The target is a lipoprotein of the LppX_LprAFG family from the Terrabacteria group, possibly a single domain of it. The site is a stretch of β-sheet with neighbouring loops and part of a helix, where hydrophobic side chains lie among several glutamines.

Target sequence: MRAVACLGAALLMACSGSANVDATKTLRDGGTAMGQLKTVSATLKLTKEVISIQGFTLVNAKTSVRLPDDSDTIYTVKQQDVSIGLEVVITSGHVYLHVPFSTFQEVTGDQATAFPNMAKLFDPTTGLPAVIPLGKDPKYVSTDQVGGTDSYQIATSYTADQVRSLLSELDASGPVAARVWVGTSDHLIRKATLDGPFGDGGTEAAVEVAISNFNGAVSITSPTP

Starting nanobody (VHH) sequence: EVQLVESGGGVVQPGGSLRLSCAASGFTVSLNVMSWVRQAPGKGPEWVSSILSIGNIKMYADSVKGRFTISRDNSKNTLYLQMNSLRPEDTALYYCAKWNGNNEEFDRSSQGTLVTVSS

Predicted structure:
């Protein structure tokens, strides 16, 4: 390829000073920015349907979070080629579940632990803010637009334990390759991908995380009187 | 083809008990979200209870909590509803339902089983 098709993107990166982007500093800045959030929303999407959550195949999750511990998550899970939508609201230490046809019901004890609190993904001490800076051998790949925002794409890797510390359901049997998109101006992370042996027998799968609504409005209240 | 056949309804006095059964074929009860829905004469469908494979979670409408128990027998591929302390307002045609996708539509192909509570 002549540089003409790549020059548009490369020239823009060079004009911003991105030719020598410090990937380690970029991940650290990303972690710092994400660690200051009070509210955030995210979508987790699997490209291969090989990860199980409590006996169901996870297809995607959409969550809104109010730190430290409140979340409203809609899971799409699959069983025998049928998709099931489940909504879990966690607020004030209580877990509420909605399934098709039902009203919201509080669940307790062992049943309450069936679903993770997605707020933990954004916890400043154990979540993305803490884990993202730990990437091994981070490398700048390119500057891309993510939702109309210029972002540095950083390629790196994480250990299985580091990924599991984000969500225990992300249980890889070996190292996980990652790409992280960090905003060039605000350092907020709008996209990340994890590629690793998440499936049975070490089957490779990918998880895409799209993050938005930074410090935006969320409504997370008890759905029962 | 998915089929659901309800049974166990009848006439009972207030305070009495009944056990409803839902025999399923064409799918596995234990791998699905299963529900009981009831419809009183002249009223729309009312959700009664659900059982999930995740954590074996059992959920109940407020109007039946403490009186009704949902269960399943995996060896018979059958869903149950144990109804105790029955009240006249529990009088309805009872259906079991399988979640069939992202819409919350009740499958009207089953016959249901009639429960009448009267003194």
């Amino acid at each position: 390829m002549r540089a003409v098709a790549c020059l548009g993107a490369a020239l823009l990166m060079a004009c911003s000073g991105s030719a020598n982007v410090d990937a380690t500093k970029t991940l650290r800045d990303g972690g710092t920015a994400m660690g200051q959030l009070k509210t955030v929303s995210a979508t987790l999407k699997l490209t291969k349907e090989v990860i199980s959550i409590q006996g169901f195949t996870l297809v995607n999750a959409k969550t809104s979070v109010r730190l430290p511990d409140d979340s409203d998550t809609i899971y799409t899970v699959k069983q025998q080629d049928v998709s099931i939508g489940l909504e879990v609201v966690i607020t004030s230490g209580h877990v509420y579940l909605h399934v098709p046809f039902s009203t919201f019901q509080e669940v307790t004890g062992d049943q309450a632990t069936a679903f993770p609190n997605m707020a933990k993904l954004f916890d400043p001490t154990t979540g993305l803010p803490a884990v993202i800076p730990l990437g091994k051998d981070p490398k700048y790949v390119s500057t891309d637009q993510v939702g109309g925002t210029d972002s540095y794409q950083i390629a790196t890797s994480y250990t299985a334990d580091q990924v599991r510390s984000l969500l225990s359901e992300l249980d890889a049997s070996g190292p996980v390759a990652a790409r992280v998109w960090v905003g060039t101006s605000d350092h907020l992370i709008r996209k990340a991908t994890l590629d690793g042996p998440f499936g049975d027998g070490g089957t490779e799968a990918a998880v895409e995380v799209a993050i938005s609504n930074f410090n935006g409005a969320v409504s997370i209240t008890s759905p029962t009187p | 083809e998915v089929q659901l056949v309800e049974s166990g309804g009848g006439v009972v006095q207030p305070g009495g008990s009944l056990r409803l059964s839902c025999a399923a074929s064409g799918f596995t009860v234990s791998l699905n979200v299963m529900s009981w829905v009831r419809q009183a004469p002249g009223k729309g469908p009312e959700w009664v209870s659900s059982i999930l494979s995740i954590g074996n979670i059992k959920m109940y409408a407020d109007s039946v909590k403490g009186r009704f128990t949902i269960s399943r027998d995996n060896s018979k591929n059958t869903l149950y509803l144990q109804m105790n302390s029955l009240r006249p307002e529990d009088t309805a045609l009872y259906y079991c339902a399988k979640w069939n996708g992202n819409n919350e539509e009740f499958d009207r192909s089953s016959q249901g089983t009639l429960v009448t509570v009267s003194s």

Residues are numbered sequentially along each chain, not by an antibody scheme. All structures and effects below are computed predictions, and real binding may differ. Each candidate is made from, and compared with, the template, meaning the best design so far.

## Candidate 1: S50F/I57V

S50F/I57V, on either side of the CDR2 loop, weakens predicted binding and is dropped. In the template, S50 grazes target V99 and P100, while I57 rests against target L97, Q111 and F115. The candidate cannot be placed reliably, so contacts do not reveal which mutation matters.

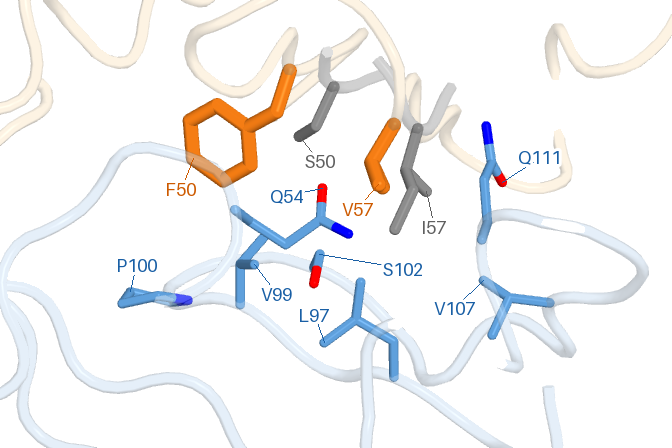
S50F and I57V, with old side chains in gray and new in orange, near target L97, V99, P100 and Q111 in blue. Throughout, dashed lines are the polar contacts of just the one model drawn; the text follows the consensus of the predictions, so the two can differ.

## Candidate 2: N32L

N32L, in CDR1, gives a large predicted gain and enters the template. The asparagine made a backbone hydrogen bond to target Q79, whereas leucine nestles against target F56, I84 and L86. Covering this hydrophobic cluster probably explains the gain. Elsewhere, binder G55 adds a backbone hydrogen bond to target Q111, while binder W99 loses its bond to target S83.

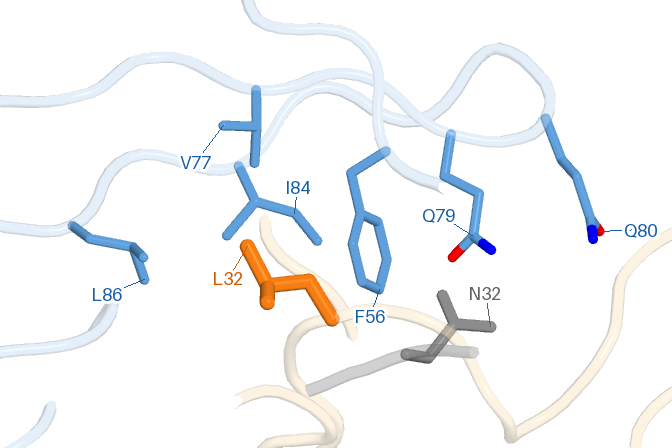
N32L with target F56, Q79, I84 and L86.

## Candidate 3: S53M/E105V

With S53M in CDR2 and E105V in CDR3, predicted binding is about the same, and the template stays. Either residue at 53 lies against target F56, and either at 105 only brushes target F101. The added hydrophobic surface finds no new partner.

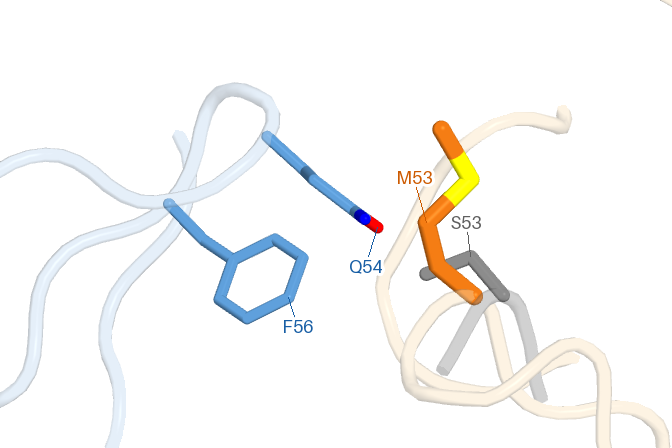
S53M beside target Q54 and F56.

## Candidate 4: N56Q/W99L

N56Q/W99L, in CDR2 and CDR3, leaves the modelled interaction essentially unchanged and is not kept. Position 56 bonds to target Q111 through the backbone, as glutamine still can. Leucine at 99 loses target S83 but retains I84, P100 and F101, the hydrophobic partners of the tryptophan. Binder N102 gains a hydrogen bond to the backbone of target G85.

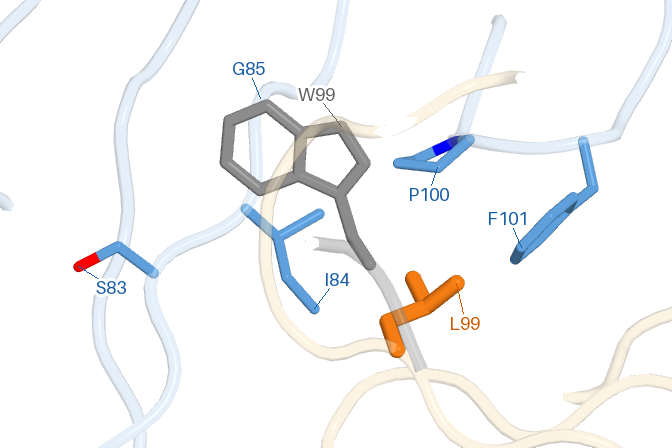
W99L with target S83, I84, P100 and F101.

## Candidate 5: E105I

E105I is expected neither to help nor to hurt, and the template stands. Like glutamate and valine at this CDR3 position, isoleucine scarcely reaches target F101, suggesting a peripheral role.

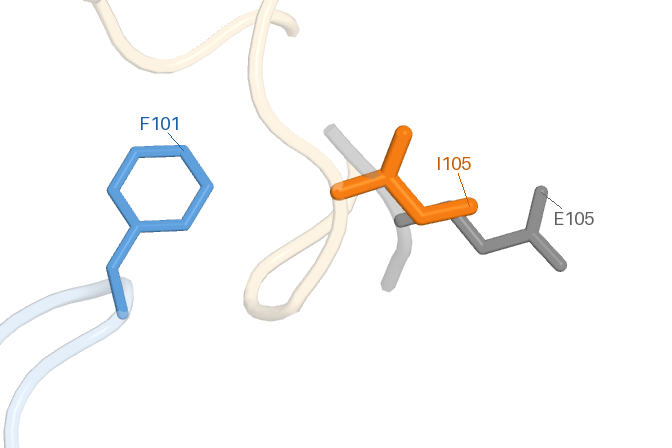
E105I near target F101.

## Candidate 6: L32F/W99D

L32F/W99D is a far poorer predicted binder and is set aside. Phenylalanine gives up leucine's hold on target F56, I84 and L86 and merely skims Q79 and Q80. Aspartate at 99 still meets target I84 and P100 but loses S83 and F101. A poorly fitting ring and a charge against nonpolar surface could both contribute.

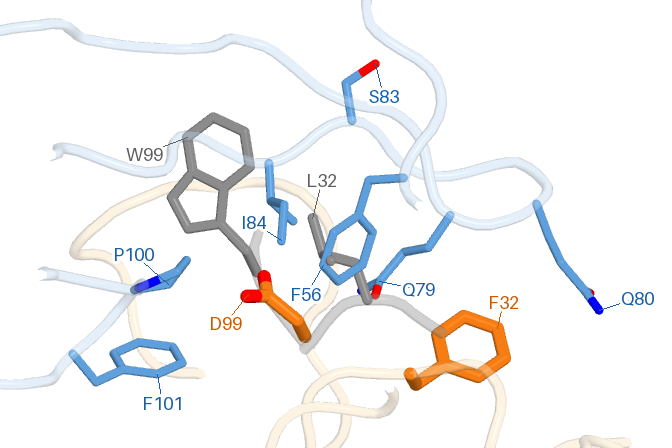
L32F and W99D with target F56, Q79, I84, P100 and F101.

## Candidate 7: S50E

S50E, at the base of CDR2, brings a predicted loss and is not retained. Serine lightly touches target V99 and P100. Glutamate extends these faint contacts to F101 and S102, while binder V33 loses its packing with target V99. A longer, charged side chain may disturb this largely nonpolar junction.

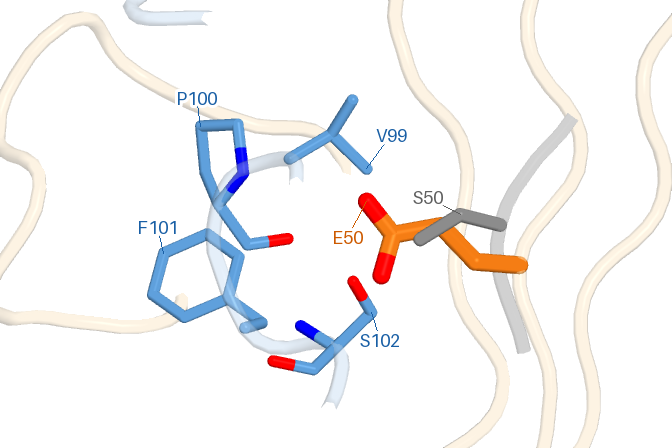
S50E beside target V99, P100, F101 and S102.

## Candidate 8: L31E/L52I

Predicted binding holds roughly level with L31E/L52I, in CDR1 and CDR2, so neither is adopted. Leucine at 31 leans on target Q79 and Q80, which glutamate only brushes. Isoleucine at 52 preserves the contact with target V99. Close packing at 31 appears dispensable.

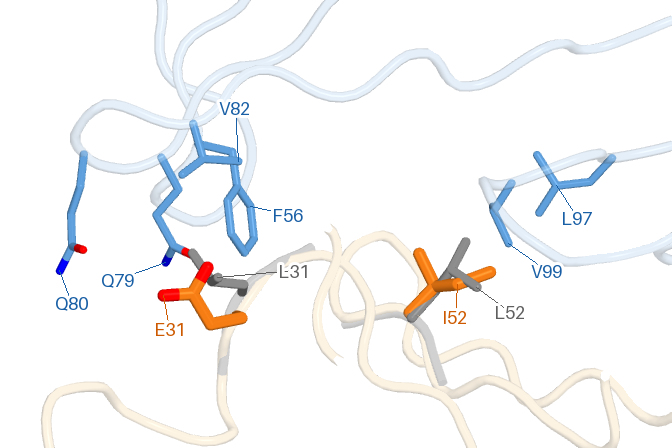
L31E and L52I with target Q79, Q80, L97 and V99.

## Candidate 9: S35V/I57R

Combining S35V, just after CDR1, with I57R makes the modelled interaction much weaker, and both are discarded. S35 had only slight contact with target P100, whereas I57 sat among target L97, V107, Q111 and F115. Arginine plausibly suits that mostly hydrophobic patch poorly, but no dependable model of the complex is available to check this.

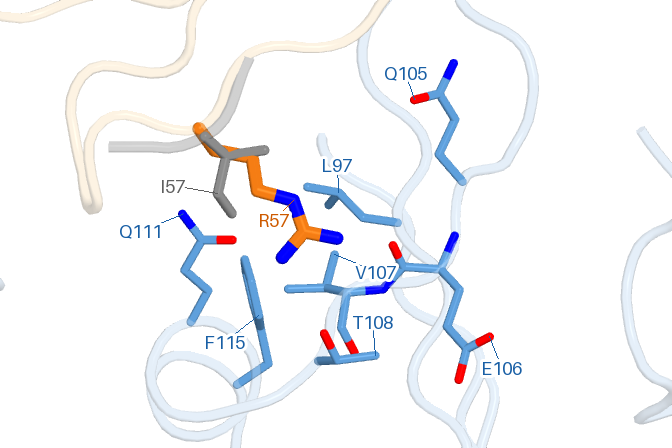
I57R, laid onto the template's pose, with target L97, V107, Q111 and F115.

## Candidate 10: L31E/L32P

The CDR1 pair L31E/L32P is expected to hurt and is not carried forward. Glutamate again only skims target Q79 and Q80. Proline contacts target F56 and Q79 but loses I84 and L86. Since L31E was tolerated in candidate 8, proline is the likelier cause, though it is not tested alone.

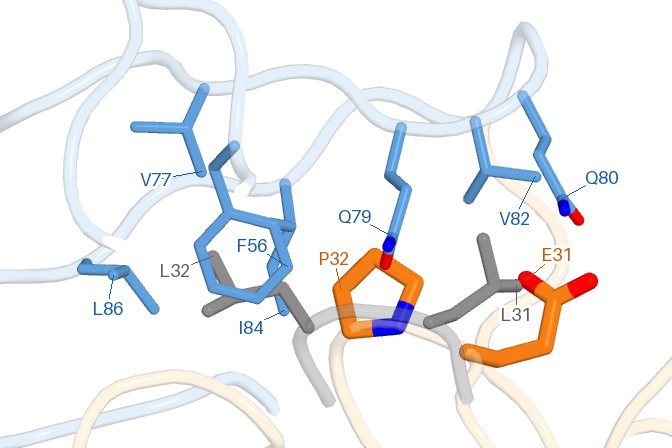
L31E and L32P with target F56, Q79, Q80, I84 and L86.

## Candidate 11: L32V/I57T

L32V/I57T produces a large predicted loss, leaving the template in place. Both mutations shorten side chains that covered hydrophobic target patches, around I84 for position 32 and around L97 for position 57. Poorer filling is a reasonable inference, but the candidate's placement is too uncertain to assign contacts.

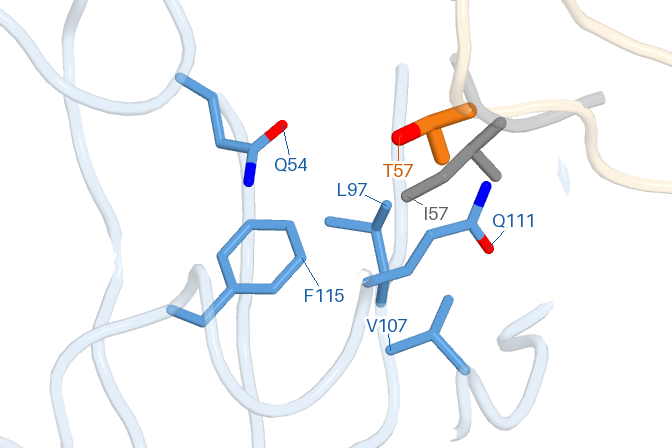
I57T with target L97, V107, Q111 and F115.

## Candidate 12: N100E/N103H

N100E/N103H, in CDR3, is a far better predicted binder and becomes the template. Neither asparagine had a consistent target contact. E100 now just reaches target S83 and I84, and H103 grazes target P100 and F101.

The larger changes lie elsewhere. Binder G101 forms a backbone-to-backbone hydrogen bond with target S83, and framework residues V37 and P45 close against target F101. Binder L31 loses its packing, and binder G55 its bond to target Q111. The gain may come from CDR3 settling differently, and neither mutation can be credited alone.

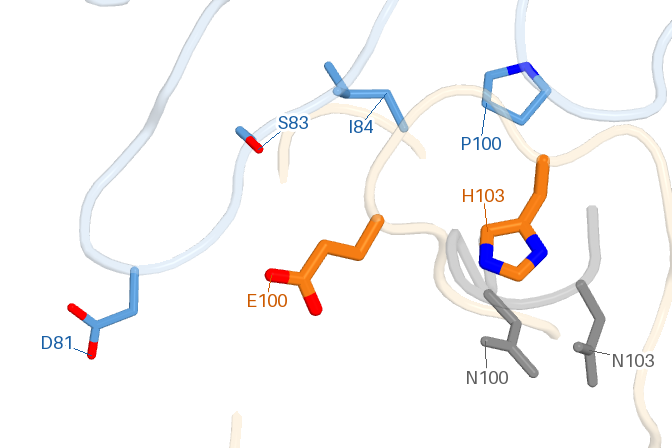
N100E and N103H, with the old binder laid onto the new pose, near target S83, I84 and P100.

## Candidate 13: S30D/L52V

The modelled interaction gets stronger with S30D/L52V, in CDR1 and CDR2, and both join the template. Serine at 30 hardly reached target Q79, whereas aspartate, a good hydrogen-bond acceptor, bonds to target Q80. Position 52 shifts from target V99 to L97. Binder L31, L32 and G55 also regain contacts with target Q80, L86 and Q111, respectively. Either mutation, or both, may be responsible.

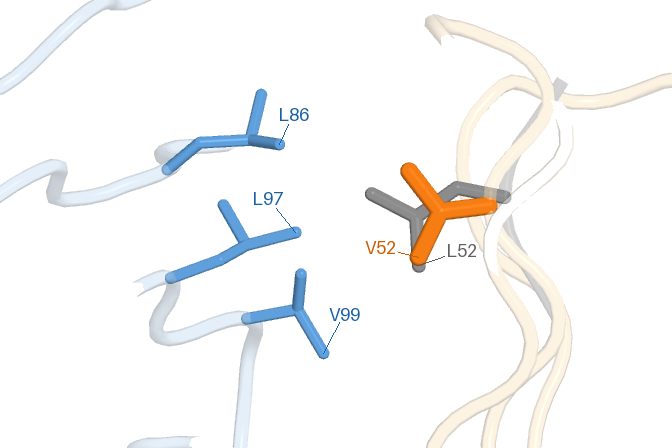
L52V with target L86, L97 and V99.

## Candidate 14: W99I

W99I weakens predicted binding and is not kept. Isoleucine retains target P100 and F101 but loses I84. Binder T28 and D30 also lose hydrogen bonds to target Q80, and binder V37 parts from target F101. Leucine kept the I84 contact and was tolerated on an earlier template, so reach or shape may matter more than aromaticity.

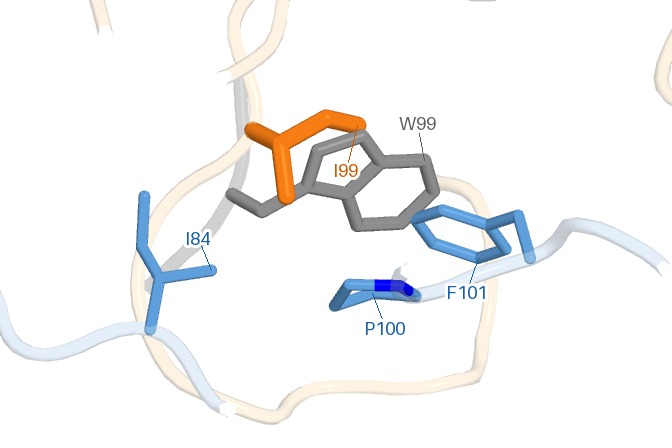
W99I with target I84, P100 and F101.

## Candidate 15: L32G/I57H

For L32G/I57H, predicted binding is much weaker, and the template is unchanged. Lacking a side chain, glycine forfeits packing with target F56, V77, I84 and L86, and the backbone bond to Q79 also goes. Histidine keeps target L97 and hydrogen-bonds to Q111 but loses V107 and F115. Reduced hydrophobic coverage at either position probably outweighs the new bond.

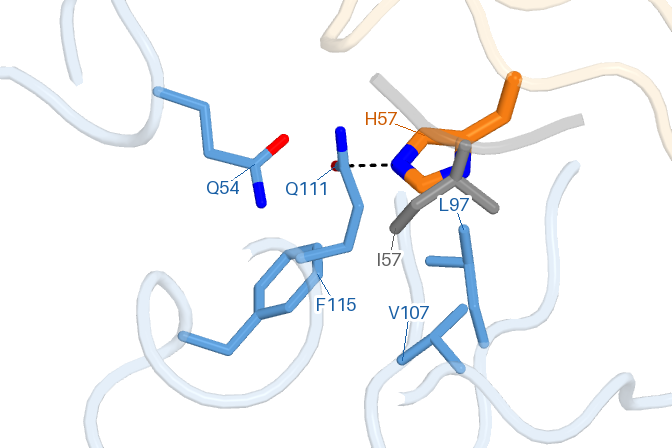
I57H with target L97, V107, Q111 and F115.

## The best design and what the target favors

Candidate 13 is the best design overall. It carries S30D/N32L/L52V/N100E/N103H and is a far better predicted binder than the start, with a confidently modelled interface.

Final sequence: EVQLVESGGGVVQPGGSLRLSCAASGFTVDLLVMSWVRQAPGKGPEWVSSIVSIGNIKMYADSVKGRFTISRDNSKNTLYLQMNSLRPEDTALYYCAKWEGNHEEFDRSSQGTLVTVSS

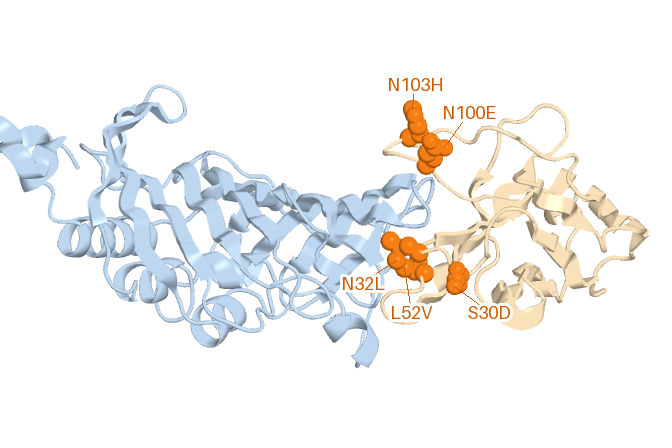
The final complex, with the target in pale blue, the binder in pale orange and side chains that differ from the start as orange spheres.

The predictions favor covering three hydrophobic areas of the target. The clearest preference is for leucine at binder position 32, against target F56, V77, I84 and L86. Isoleucine at 57 spans target L97, V107 and F115, and every candidate replacing it fares worse, although each carries a second mutation. Position 99 suits a large hydrophobic residue, tryptophan or possibly leucine, that reaches target I84 as well as P100 and F101, with binder V37, P45 and W47 also surrounding F101.

Around these areas, the predictions favor the binder pairs D30/V52 and E100/H103, which come with hydrogen bonds to target Q80 and S83, respectively. Binder positions 31, 53, 56 and 105 appear tolerant of the substitutions tried. The changes to avoid are glutamate at 50 and isoleucine at 99 and, on evidence from paired mutations only, smaller or aromatic residues at 32, smaller or polar residues at 57, phenylalanine at 50 and aspartate at 99.